User: A lysine flanked by two phenylalanines sits on a strand of my target, a peptidase dimerization domain-containing protein from Bacillaceae. I have a nanobody to start from.

Target: MQATFKFKGRSSHAAASPHLGRSALDAVELMNIVVNYMREHMIDEARVHYAITNSGGFSPNVVQAEAEVMYLIRAPKPSQVKELVERVVKIAKGAALMTET

Nanobody: QVKLEESGGGSVQTGGSLRLTCAASGRSFSLYTVGWFRQAPGKEREFVSGIDWLGDTAGYADSVKGRFTISRDNAKNTVDLQMNSLKPEDTAIYYCAADSAVTVSPSPSYWDYWGQGTQVTVSS

How do they fit together?

Expert: The starting nanobody has no reliable modelled pose. Every structure and every effect on binding here is a computed judgment, with nothing measured. That lysine is the target's Lys6, and the site combines its strand with a helical stretch from Val85 to Ala96. Numbering runs sequentially along each chain, with no antibody scheme, and all mutations are in the nanobody.

User: What does S100A do in CDR3?

Expert: It is predicted to bind worse. The mutation removes a hydroxyl, but neither version docks convincingly, so contacts offer no explanation.

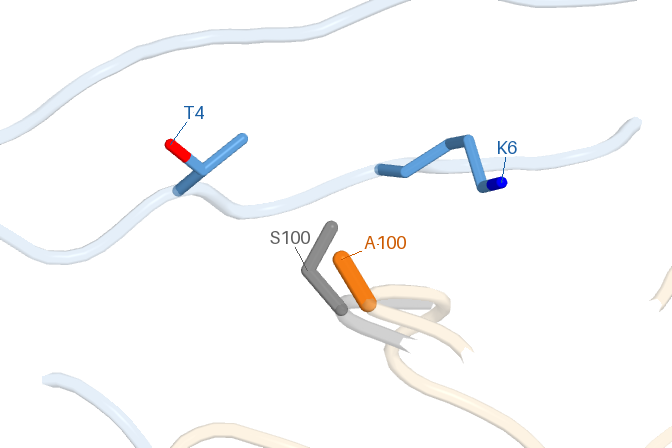
S100A near target Thr4 and Lys6, with the old side chain gray, the new one orange and target residues blue. In every panel, a dashed line is a polar contact in that particular model; a bond that most other predictions lack is treated as absent in the text.

User: What about L54Y+Y110S, in CDR2 and CDR3?

Expert: Predicted binding is reduced. One loop gains an aromatic ring and the other loses one, but the pose remains uncertain and their effects cannot be separated.

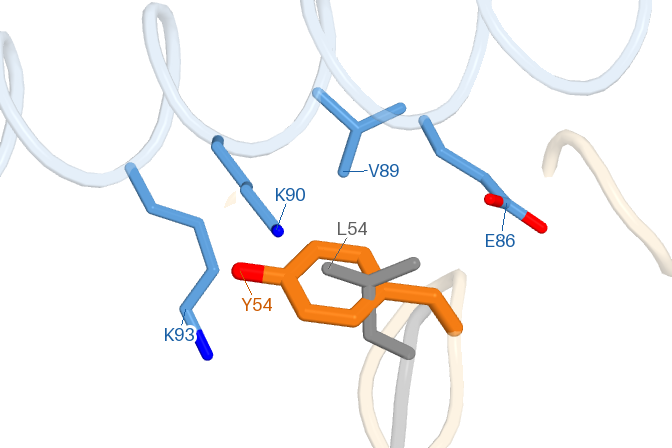
L54Y beside target Glu86, Val89, Lys90 and Lys93.

User: And S100H+A101I in CDR3?

Expert: The modelled interaction gets stronger, making this design the incumbent. A defined pose appears: His100 rests against target Thr4 and forms a backbone-to-backbone hydrogen bond with target Lys6, which Ile101 also touches. The larger side chains may help seat the loop along the strand, though neither can be credited alone.

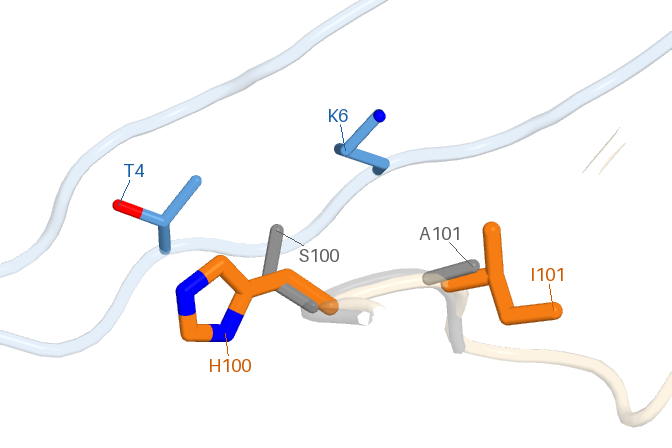
S100H+A101I with target Thr4 and Lys6.

User: What happens on adding Y110N?

Expert: It is predicted to bind better and joins the incumbent. Tyrosine and asparagine both lie against target Lys8, so the contact itself doesn't explain the gain, but the ring appears dispensable.

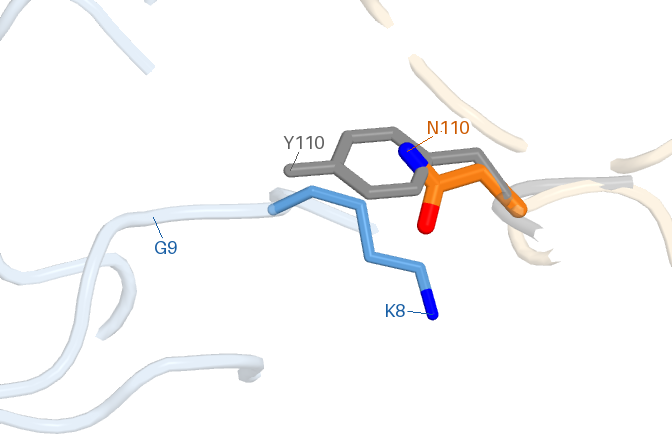
Y110N near target Lys8 and Gly9.

User: How does D99L fare in CDR3?

Expert: It is predicted to destabilize the complex severely. The incumbent's Asp99 contacts target Lys6 and forms a salt bridge with it. Leucine cannot pair with that positive charge, which probably explains why the pose becomes unreliable.

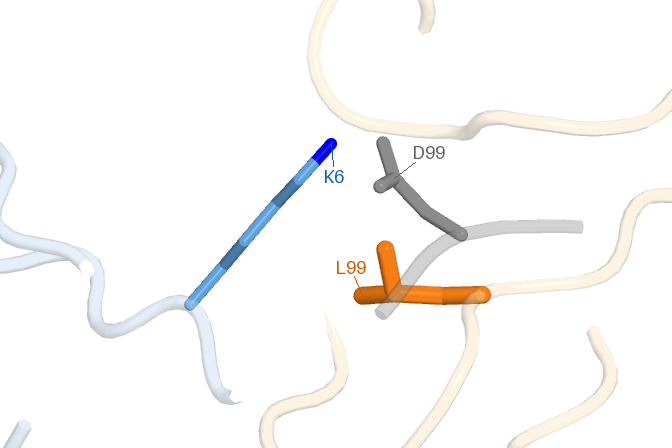
D99L next to target Lys6.

User: And D99F+I101L?

Expert: Predicted binding is greatly reduced, with no dependable pose. In the incumbent, Asp99 pairs with target Lys6 and Ile101 now leans on target Lys8. Removing the acid could be enough, judging by D99L, but the leucine's share is unknown.

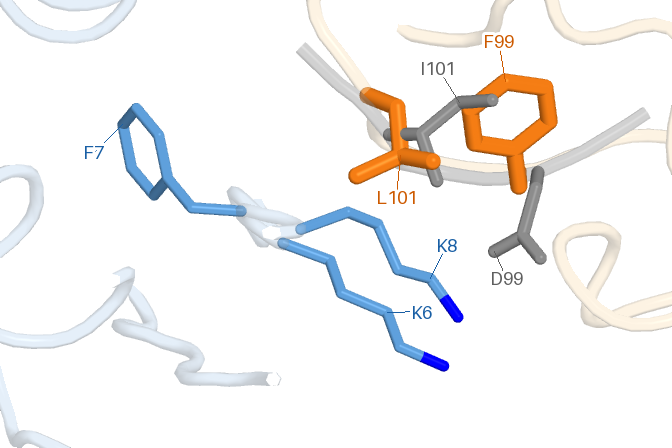
D99F+I101L with target Lys6, Phe7 and Lys8.

User: What does T57S+I101V do?

Expert: The pair is expected to hurt. In CDR2, Thr57 only grazes target Lys93, and serine makes no consistent contact. Val101 merely brushes target Lys6 and Lys8, whereas isoleucine sits against Lys8. Each mutation trims a methyl group, so thinner packing is a plausible cause.

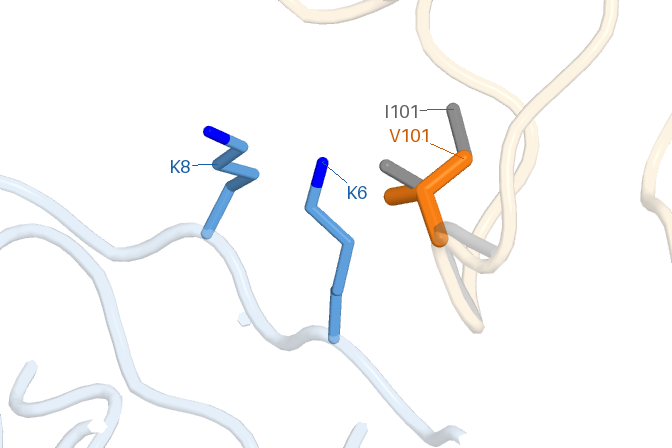
I101V beside target Lys6 and Lys8.

User: How about H100W+I101S?

Expert: This design is predicted to bind far worse. The incumbent's His100 touches target Thr4 and Lys6 and shares a backbone bond with the latter, while Ile101 meets target Lys8. With the mutations, no clear pose survives. Tryptophan's bulk, serine's lack of nonpolar surface, or both could be responsible.

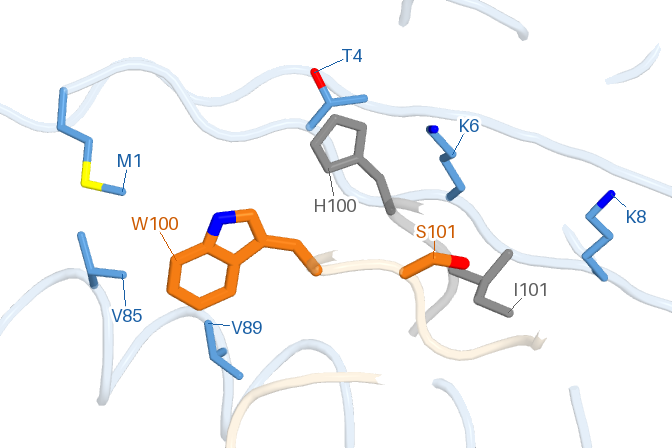
H100W+I101S with target Thr4, Lys6 and Lys8 among the residues drawn.

User: What is the effect of N110I?

Expert: The modelled interaction gets weaker. Ile110 keeps asparagine's contact with target Lys8 and adds a hydrogen bond to target Lys6 involving backbone. Elsewhere, however, Leu54, His100 and Ile101 lose their packing against target Lys90, Lys6 and Lys8, respectively. A local gain seems to cost the wider fit.

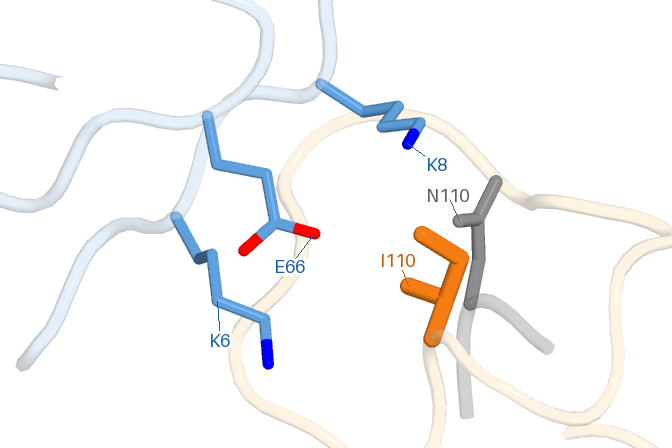
N110I near target Lys6, Lys8 and Glu66.

User: And H100L by itself?

Expert: Predicted binding drops sharply. Histidine's contacts with target Thr4 and Lys6 give way to an uncertain pose. Leucine could in principle make the same backbone bond, so histidine's flat, polar ring may help hold the loop in position.

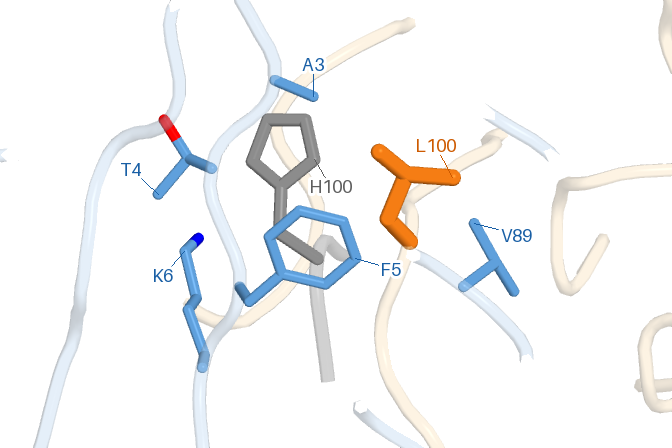
H100L alongside target Ala3, Thr4, Phe5 and Lys6.

User: What does W53V do in CDR2?

Expert: It is predicted to stabilize the complex and is carried forward with S100H+A101I+Y110N. Tryptophan touches target Val85 and Val89, while valine touches only Val89. A compact nonpolar side chain may let the loop settle more comfortably against the helix, despite covering less of it.

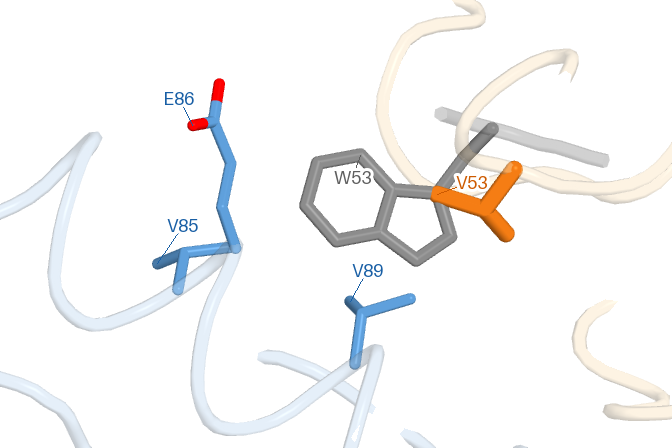
W53V facing target Val85, Glu86 and Val89.

User: What about L31M+V102I, in CDR1 and CDR3?

Expert: Together they are expected to hurt. Met31 retains leucine's contacts with target Met1 and Ala3 and also reaches target Phe5 and Val85. Ile102, like valine, nestles against target Phe5, Phe7, Ala92 and Lys93 and bonds to the backbone of target Lys6. These contacts don't account for the decline.

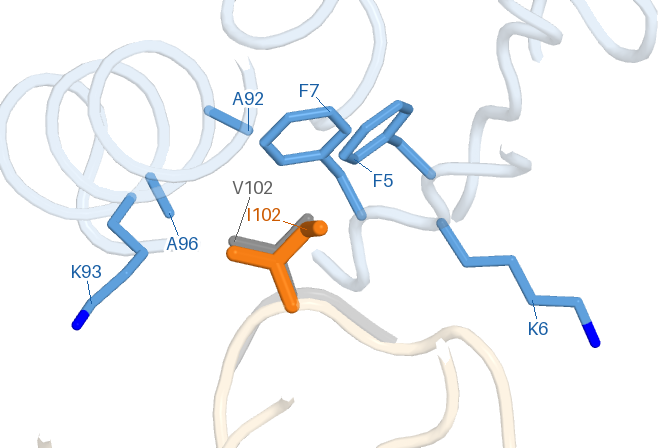
V102I among target Phe5, Phe7, Ala92 and Lys93.

User: And D52E+L54P in CDR2?

Expert: The complex is predicted to be strongly destabilized. Glu52 preserves aspartate's salt bridge with target Lys93. Pro54 stays on target Val89 and gains a backbone-mediated hydrogen bond to Lys93, but gives up leucine's contact with target Lys90. Meanwhile Val53 leaves Val89, and Asp56 loses its salt bridge with Lys93. Rigid proline or the longer acid may reshape the loop.

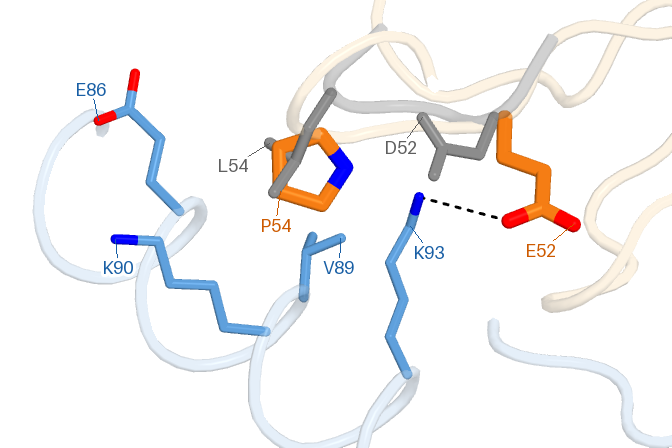
D52E+L54P with target Val89, Lys90 and Lys93.

User: How does I101Y compare?

Expert: It is predicted to bind much worse. Isoleucine touches just target Lys8, while tyrosine spreads over target Lys6, Phe7, Lys8 and Glu66, hydrogen bonding to the glutamate. Val53 also gains a hydrogen bond with target Lys93, through backbone. Yet Asp99 loses its packing and salt bridge with Lys6, and Leu54 parts from target Lys90. The ring probably disturbs interactions worth more than those it adds.

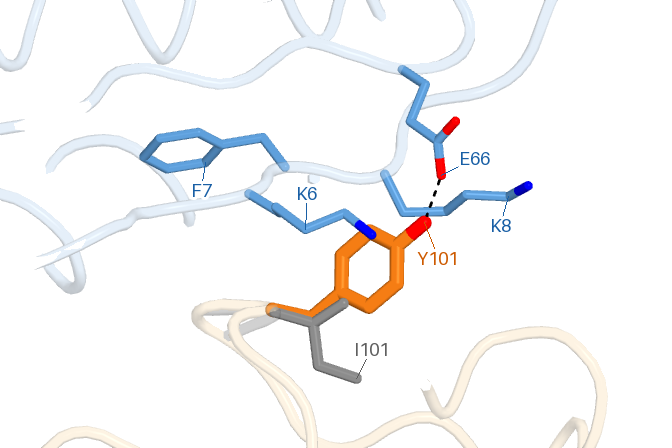
I101Y near target Lys6, Phe7, Lys8 and Glu66.

User: What happens with L54D?

Expert: Predicted binding is essentially unchanged, and the incumbent keeps its leucine. Aspartate trades contacts with target Val89 and Lys90 for packing and a salt bridge with target Lys93. Charge pairing seems to offset the lost nonpolar contact.

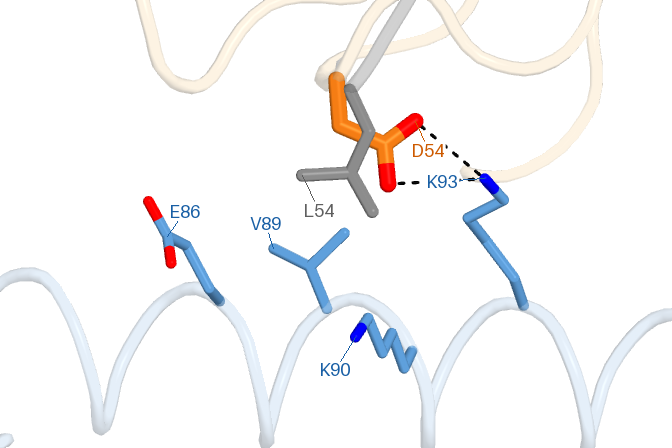
L54D beside target Val89, Lys90 and Lys93.

User: And L31F+I101L?

Expert: The modelled interaction weakens. Phe31 keeps leucine's contact with target Met1 but exchanges target Ala3 for Val85, while Leu101 meets target Lys8 as isoleucine does. Either change in shape could be at fault.

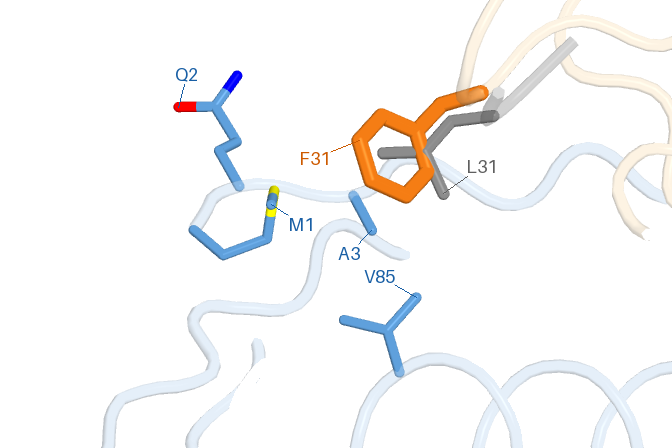
L31F with target Met1, Gln2, Ala3 and Val85.

User: Which design comes out best overall?

Expert: The incumbent carrying W53V+S100H+A101I+Y110N. It is predicted to bind far better than the start, though its modelled interface is only moderately certain.

Final nanobody: QVKLEESGGGSVQTGGSLRLTCAASGRSFSLYTVGWFRQAPGKEREFVSGIDVLGDTAGYADSVKGRFTISRDNAKNTVDLQMNSLKPEDTAIYYCAADHIVTVSPSPSNWDYWGQGTQVTVSS

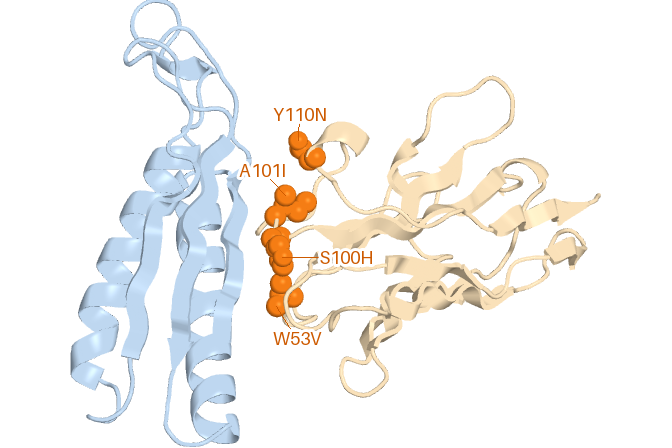
The whole final complex, with the target pale blue, the nanobody pale orange and side chains that differ from the start as orange spheres.

User: What does this target want from a binder?

Expert: The predictions favor a CDR3 lying along the target's strand. Its His100 and Val102 bond to the backbone of target Lys6, while the acids Asp99 and Asp112 pair with that lysine's charge. The histidine also covers target Thr4, and the valine fills the largely nonpolar patch of target Phe5, Phe7, Ala92 and Lys93. Medium-sized Ile101 and polar Asn110 meet target Lys8, and the nanobody's Thr103 hydrogen bonds to the backbone of the target's Thr101.

On the helix, the favored CDR2 offers Asp52 and Asp56 to target Lys93 and a compact Val53 to target Val89, with either leucine or aspartate at position 54. In CDR1, Leu31 covers target Met1 and Ala3.

In the nanobody, the predictions argue against removing the acid at 99, leucine at 100, tyrosine at 101, isoleucine at 110, and combining Glu52 with Pro54. They favor side chains that preserve the fit on both strand and helix over ones that simply touch more of the target.